The surface this binder covers is an exposed strand edge and a neighboring, largely hydrophobic patch of helices and loops on phosphoglycerate mutase from Chlorogloeopsis. All structures and all gains or losses in binding described here are computed, and none has been checked by experiment.

The target sequence is: MYNHLGSIHNSSNTLYILRHGHSEANEQRLIVSDIKNGITNYGLSAKGIQEIKDSIYRLITATHTESEYIIYSSPFLRTVQTSLLVAEIILAQEIYYDSRLRERFFGEWELTENINYQKVWLEDYQNPCHKKWCVESTYEVLERVTSAVREIDSLYKGKQIIFVTHGDVAQILISGYLNQNPQSHRQLSSIETGELKVLHQPIGKIKSDC

The starting minibinder, 66 residues long, is: MKIIDFNIKPETLIIKLVAVAAQQGATFKVSFDSDGFWRIEVKGDDELAEKMKKIFEKHGLPFRIR

This is the structural model for those sequences.
């Protein structure tokens, strides 16, 4: 089983996905997906810092809640810096780092131009289990990220949990939530740098009619 | 553990500690308090704790291991 989100729709937690802000990797148009490169290098740009501020101020303005925020983040430099900024703004006192939220490994395309993502995504569509060029398959990413989210969700009740991660991982996670195959994850709406999306929100007993 | 130095860029130290933990697949927690101190709690074996202890020692920072 690759998708571990089977029971997530019953969660009492609100689950958010936050893609890191614009980074030096984005600025240089490089694929940075290896732990060796991404943990210590390629941090947020000034644009990325502002993107996160804007997104998080919108979040706290819109929610007007006293519920506790919990932050779980990928350990990549750009996501660590994003998570620290988020914690400062929402006055969170705790951040957790979990490597299962890390960027998808793009194998032989590491440190090449980001146009090469398209070559991997084309192969994903044809065969989602592929590991051509030593990439992590979409199913491998689906398994680790949905396992992390399910495990983390089980630790809390009625909380707001922010998962700070990466664009490709976020779309694969959303495909898991929708119970769709990850092979066509790029057909979902794009997730921009610094964008926060609601993955799951609890449903009240009497709610439906807008 | 507790780090007592809000006026130095603590983010650099957090980044180094995250990198060490991530190389071993460990989860760890970073905490802040309102007076500028912050705490790192690690779920890992003694080897990981020792690596992190060495990082604090290299920076000359006071720390405690729980």
């Amino acid at each position: 089983m690759y998708n571990h989100l089977g029971s997530i729709h019953n969660s009492s937690n609100t689950l958010y996905i936050l893609r890191h802000g614009h980074s030096e990797a984005n600025e240089q148009r490089l694929i940075v997906s290896d732990i060796k490169n991404g943990i210590t290098n390629y941090g947020l740009s000034a644009k990325g810092i502002q993107e996160i501020k804007d997104s998080i101020y919108r979040l706290i303005t819109a929610t007007h809640t006293e519920s506790e925020y919990i932050i779980y983040s990928s350990p990549f430099l750009r996501t660590v810096q994003t998570s620290l900024l988020v914690a400062e703004i929402i006055l969170a006192q705790e951040i957790y780092y979990d490597s299962r939220l890390r960027e998808r490994f793009f194998g032989e395309w590491e440190l090449t131009e980001n146009i090469n993502y398209q070559k991997v995504w084309l192969e994903d569509y044809q065969n989602p289990c592929h590991k051509k060029w030593c990439v992590e398959s979409t199913y491998e990413v689906l398994e680790r990220v949905t396992s992390a989210v399910r495990e983390i969700d089980s630790l809390y009740k009625g909380k707001q949990i922010i998962f700070v991660t990466h664009g490709d991982v976020a779309q694969i996670l959303i495909s898991g939530y929708l119970n769709q195959n990850p092979q066509s994850h790029r057909q979902l709406s794009s997730i921009e740098t610094g964008e926060l999306k609601v993955l799951h929100q609890p449903i009240g007993k009497i709610k439906s009619d807008c | 553990m507790k780090i007592i130095d809000f006026n130095i860029k603590p983010e650099t130290l957090i980044i180094k500690l995250v990198a060490v933990a991530a190389q071993q697949g460990a989860t760890f927690k970073v905490s802040f308090d309102s007076d500028g101190f912050w705490r790192i709690e690690v779920k890992g074996d003694d080897e990981l704790a020792e690596k992190m202890k060495k990082i604090f020692e290299k920076h000359g920072l006071p720390f405690r291991i729980r």

The binder's second strand lies along that edge, with Phe28, Val30 and Phe32 making backbone hydrogen bonds to target Tyr97, Ile95 and Gln93, respectively. Its first helix covers target Ile39, Pro75, Leu77 and Val80. Each round mutates the template, meaning the best design so far.

What does I14Y/A19I/V30K do to the starting design? Predicted binding is weaker. In the template, helix residues Ile14 and Ala19 graze target Leu84 and rest on target Ile39, respectively, while Val30 lies against target Tyr97. The mutant cannot be placed reliably, so a cost for burying lysine's charge is only a guess.

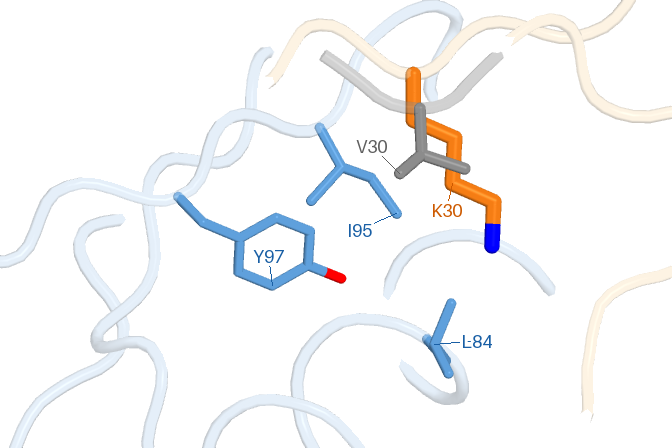
V30K is shown with the old side chain gray, the new one orange, and target Leu84, Ile95 and Tyr97 blue. The close-ups each come from a single predicted structure, whose polar contacts are dashed; the description keeps to bonds found in a majority of the models.

How does V18L/K29V fare? It is predicted to destabilize the complex. Binder Val18 sits among target Pro75, Val80 and Tyr97, and Lys29 forms a salt bridge with target Glu94. Leucine may crowd its site and valine cannot keep the bridge, but no dependable model separates these possibilities.

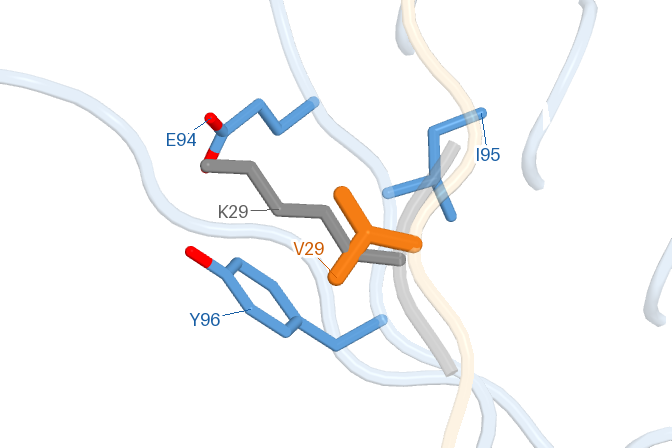
K29V is shown beside target Glu94, Ile95 and Tyr96.

What follows from I14E/I15A/F28L? Predicted binding is about the same, and the template stays. The mutations shrink Ile15, which touches target Leu77, and Phe28, which leans on target Tyr97, and put a charge near target Leu84. With the new pose uncertain, this tolerance is unexplained.

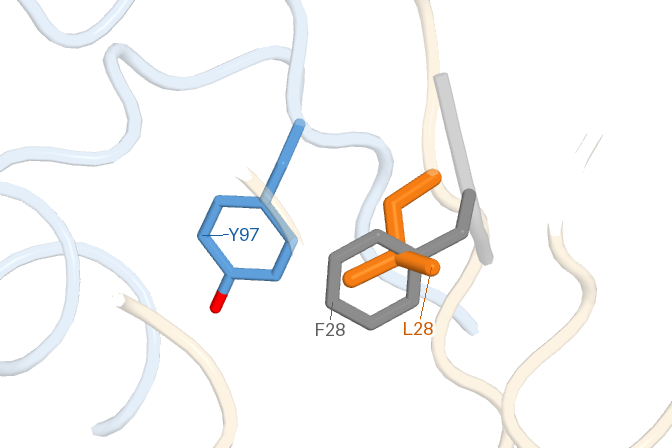
F28L appears next to target Tyr97.

Does A22V, in the first helix, change anything? It is predicted to be harmless, with no gain to keep. Binder Ala22 rests on target Pro75, and there may be room for valine, although its contacts are unresolved.

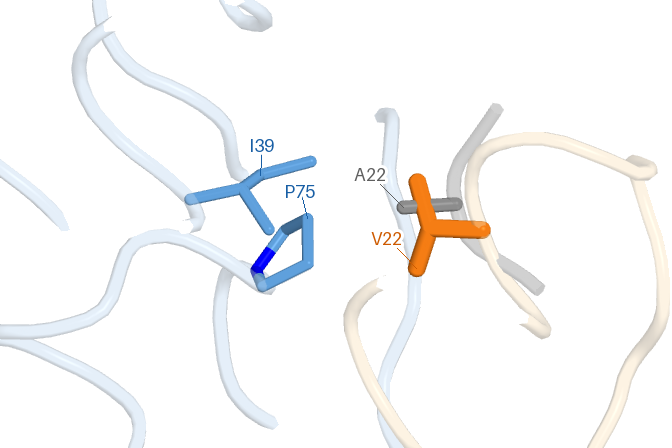
A22V is drawn with target Ile39 and Pro75.

What happens with A26V/K29Y/S31D? The combination is predicted to be harmful. Loop residue Ala26 only brushes target Tyr97, as Ser31 does target Gln93 and Glu94. No trustworthy pose emerges, but removing lysine and adding aspartate near that glutamate could turn attraction into repulsion.

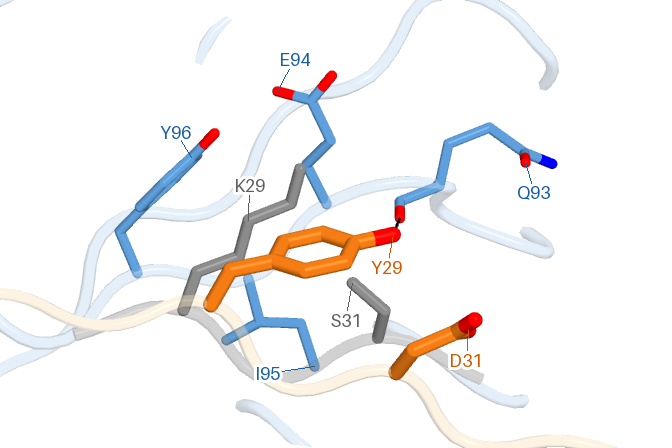
K29Y/S31D is shown with target Gln93, Glu94, Ile95 and Tyr96.

How does the complex respond to I14M/G44A? Predicted binding is stronger, and this becomes the template. Met14 settles against target Leu84, which Ile14 scarcely reaches, while position 44, in the third strand, has no lasting target contact either way. Methionine's flexible reach is a plausible cause, though the mutations are not tested separately.

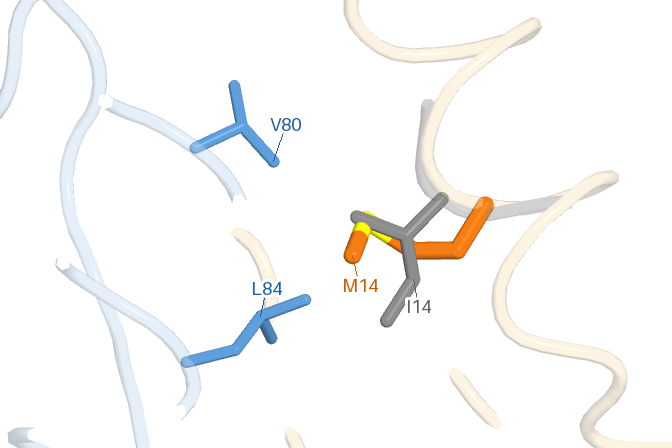
I14M appears beside target Val80 and Leu84.

What about L61V, in a binder loop? Predicted binding is essentially unchanged, so leucine stays. Neither side chain keeps contact with the target, which probably explains the indifference.

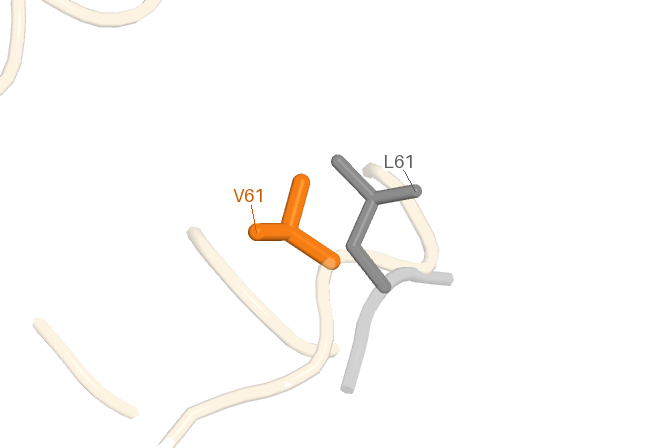
L61V is shown with no target residue near enough to draw.

What does V30Y do alone? It is predicted to destabilize the complex severely. Binder Val30 bonds to the backbone of target Ile95 and fits against target Tyr97, whereas the mutant finds no convincing pose. Tyrosine is probably too bulky to let the strands pair.

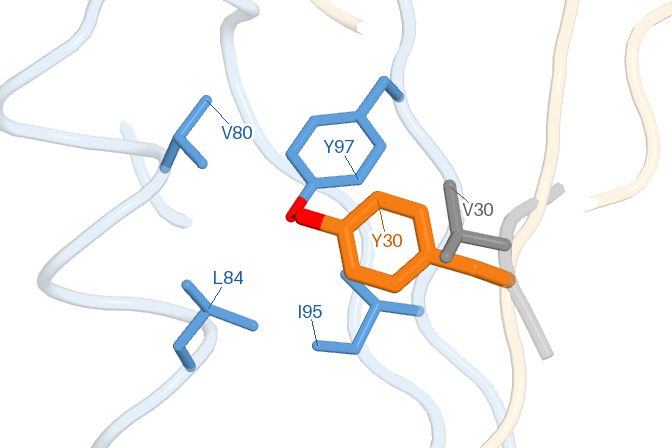
V30Y is drawn among target Val80, Leu84, Ile95 and Tyr97.

How does F32S, further along that strand, compare? It is predicted to be harmless, and the template is unchanged. Serine keeps the backbone hydrogen bond to target Gln93, suggesting that the aromatic ring is dispensable.

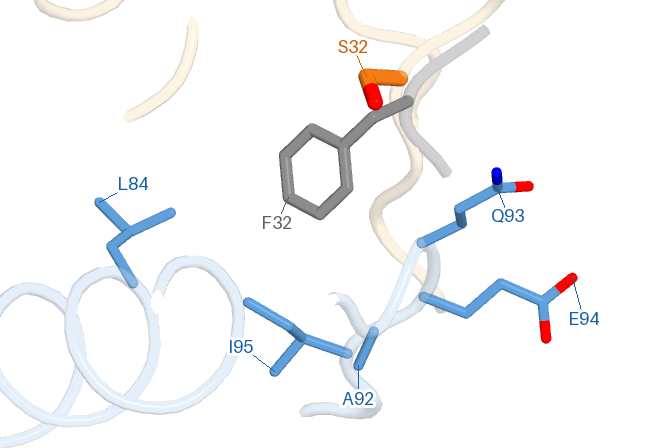
F32S is shown near target Leu84, Ala92, Gln93, Glu94 and Ile95.

What comes of F28I? Predicted binding is much stronger, and the mutation is carried forward. Like phenylalanine, Ile28 meets target Tyr97 through both backbone and side chain. Elsewhere, binder Gln23 gains contact with target Ile39, and Ile15 leaves target Leu77. Beta-branched residues favor strands, so isoleucine may steady the pairing, though the contacts alone do not explain so large a gain.

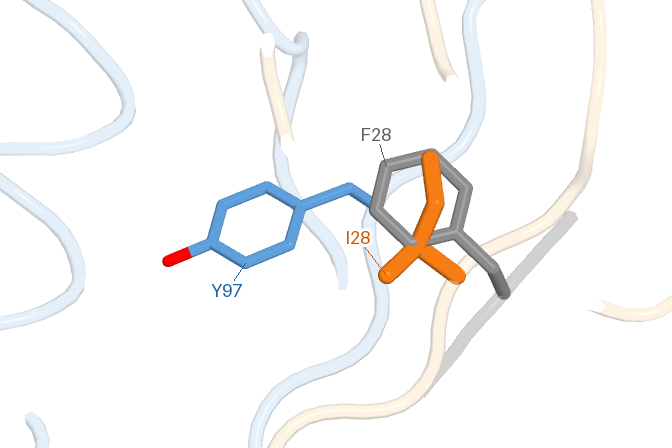
F28I appears alongside target Tyr97.

Where does V18S/Q23H/V30Y lead? It is predicted to be very harmful, and no reliable pose is found. In the template, Val18 and Val30 both touch target Tyr97, and Gln23 touches target Ile39. The earlier V30Y round suggests that tyrosine could suffice for the loss, though polar Ser18 may add to it.

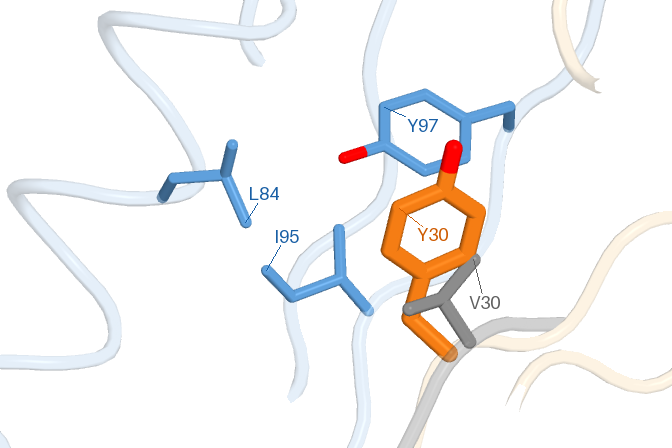
V30Y is shown with target Leu84, Ile95 and Tyr97.

What is the effect of A19S/S31I/F32Y? Predicted binding is far weaker. Ser19 still meets target Ile39, Tyr32 keeps the backbone bond to target Gln93, and Gln23 gains target Ile35, but Ile31 only skims target Glu94, against which serine sits snugly. A hydroxyl facing a hydrophobic surface may be costly, yet these modest changes leave the size of the loss unexplained.

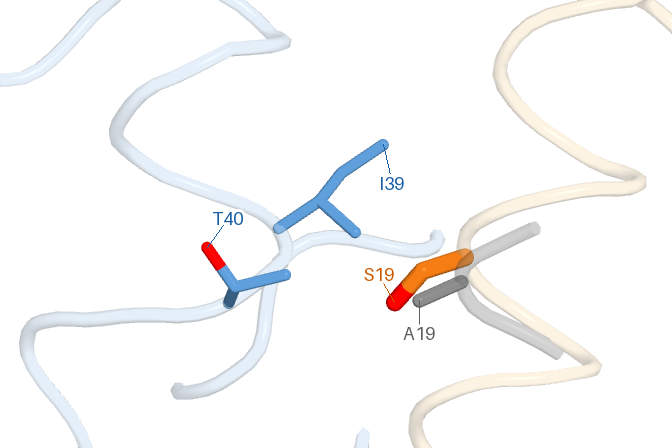
A19S is drawn beside target Ile39 and Thr40.

Does T27I, in the loop before the second strand, make a difference? It is predicted to stabilize the complex and joins the template. Thr27 merely grazes target Tyr97, whereas Ile27 lies against target Asp98. The larger nonpolar surface seems to outweigh the loss of the backbone bond from Phe32 to target Gln93.

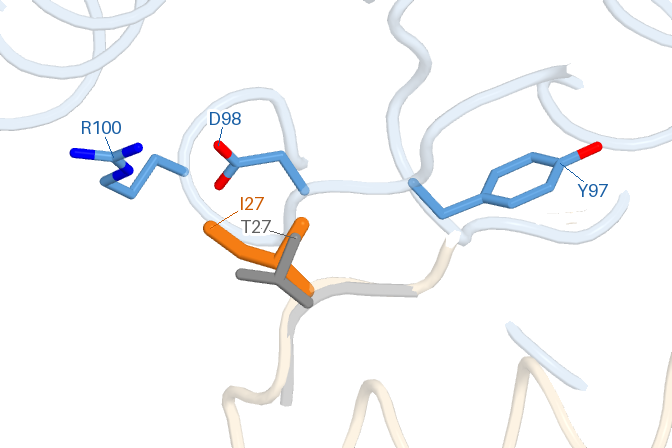
T27I is shown with target Tyr97, Asp98 and Arg100.

How does P10K/W38F/A49I turn out? It is predicted to be helpful, and all three are kept. Position 10, in a loop, and position 49, in the second helix, have no persistent target contact, and third-strand Phe38 loses tryptophan's contact with target Leu84. However, binder Glu11 now reaches that leucine, and Ile15 meets target Leu77 and Val80, so the benefit may come from reseating the first helix.

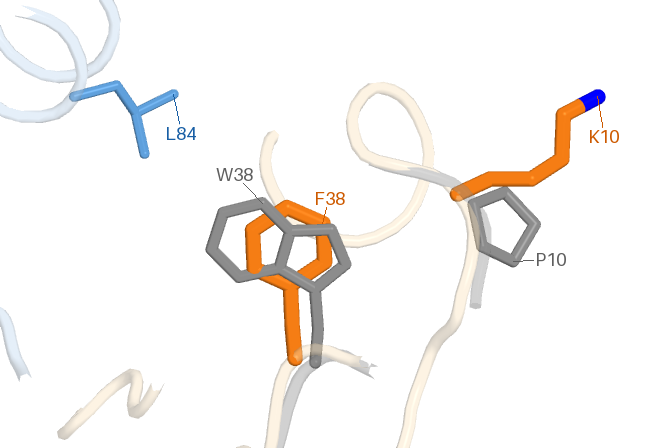
W38F and P10K appear with target Leu84.

What results from F6A/I15V/F32P? Predicted binding is stronger, giving a new template. First-strand position 6 has no steady target contact before or after, and Val15 keeps target Leu77 but drops target Val80. Phe32, modelled here with broad packing and its bond to target Gln93 restored, gives way to a proline that lacks the amide hydrogen and only brushes target Gln93 and Ile95. Binder Gln23 also leaves target Ile35, but new contacts from Val18 to target Pro75 and from Ile27 to target Tyr96 may compensate.

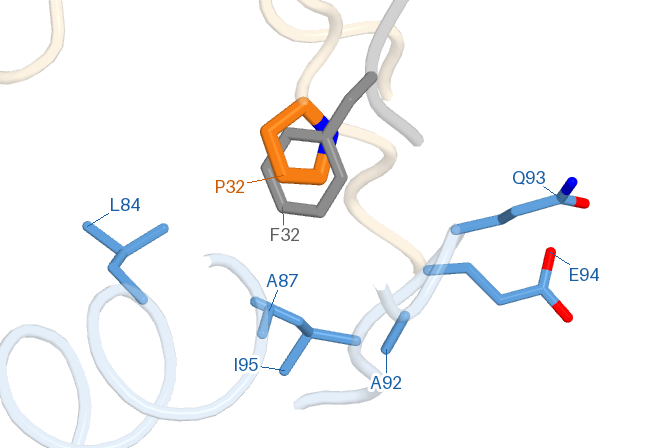
F32P is drawn near target Leu84, Ala87, Ala92, Gln93, Glu94 and Ile95.

What does I4V/A19G/K29M bring? It is predicted to stabilize the complex and is adopted. Met29 gives up the salt bridge but still lies across target Glu94 and Tyr96, suggesting that a long, unbranched chain can serve without a charge. Gly19 hardly reaches target Ile39, and first-strand position 4 stays off the interface. Binder Ser31 gains a hydrogen bond to the backbone of target Gln93, Val15 reaches target Thr40, and Met14 loosens from target Leu84. No single mutation can take the credit.

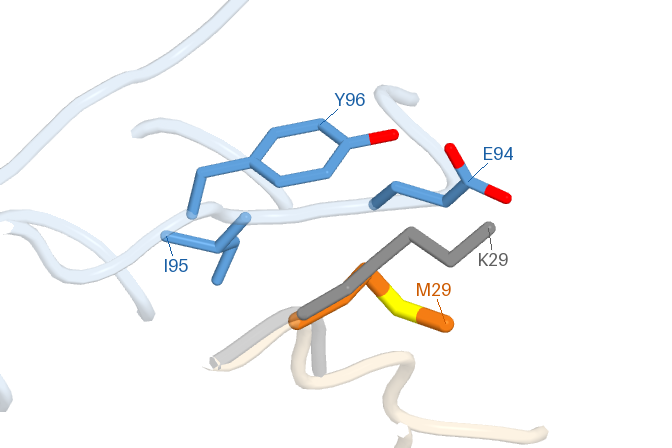
K29M is shown beside target Glu94, Ile95 and Tyr96.

How does M14W/M29H/V30H fare? Predicted binding is much weaker, so the template stands. Trp14 lies against target Val80 and Tyr97, and His29 and His30 add hydrogen bonds to target Glu94 and Tyr97, respectively. Yet Val15 loses target Leu77, and Val18 loses target Pro75 and Tyr97. The larger side chains may prop the helix away from the surface.

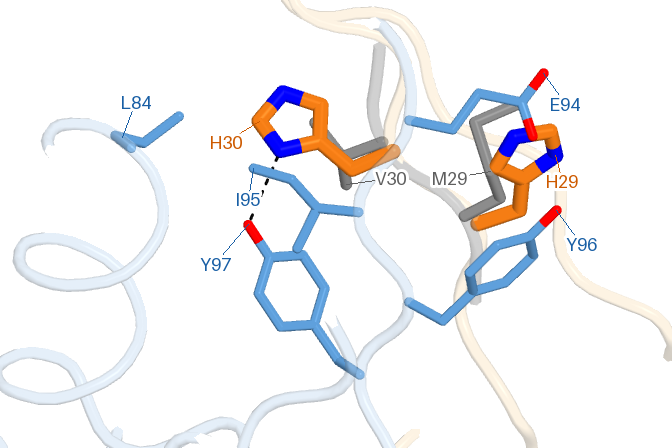
V30H and M29H appear with target Leu84, Glu94, Ile95, Tyr96 and Tyr97.

The best design comes from the I4V/A19G/K29M round, and its predicted binding is far stronger than the start's: MKIVDANIKKETLMVKLVGVAAQQGAIIMVSPDSDGFFRIEVKADDELIEKMKKIFEKHGLPFRIR

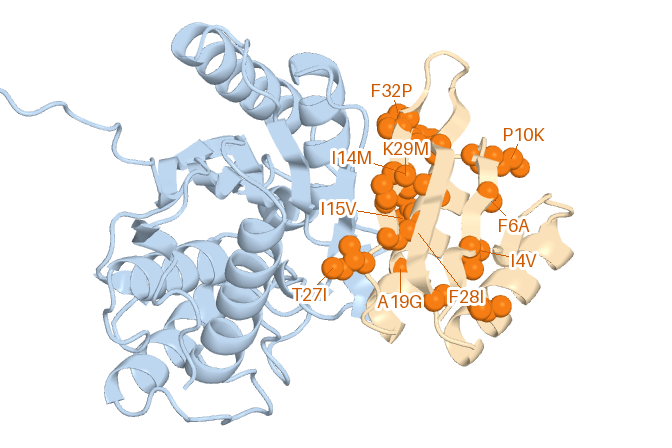
The final complex shows the target in pale blue and the binder in pale orange, with side chains that differ from the start as orange spheres.

For this target, the predictions favor a strand paired with the exposed edge and a helix seated closely beside it. In the confidently modelled final complex, binder Ile28 and Val30 bond to the backbones of target Tyr97 and Ile95, and both touch that tyrosine, so compact, beta-branched hydrophobic residues suit these positions. Nonpolar Ile27 and long, flexible Met29 cover target Tyr96, while small, polar Ser31 bonds to target Gln93. Position 32 needs no aromatic ring.

On the helix, the favored design uses small hydrophobic side chains, with Val15 against target Ile39, Thr40 and Leu77, and Val18 and Ala22 against target Pro75, while the longer Gln23 reaches target Ile35. In this final model, binder Phe38 also meets target Leu84, and Arg39 forms a salt bridge with target Glu94.

The clearest thing to avoid is bulk at binder position 30. Charge there, replacements for Val18, and residues larger than alanine at position 19 are also suspect, though they appear only in combined mutations. Added hydrogen bonds seem a poor trade when the helix loses its packing.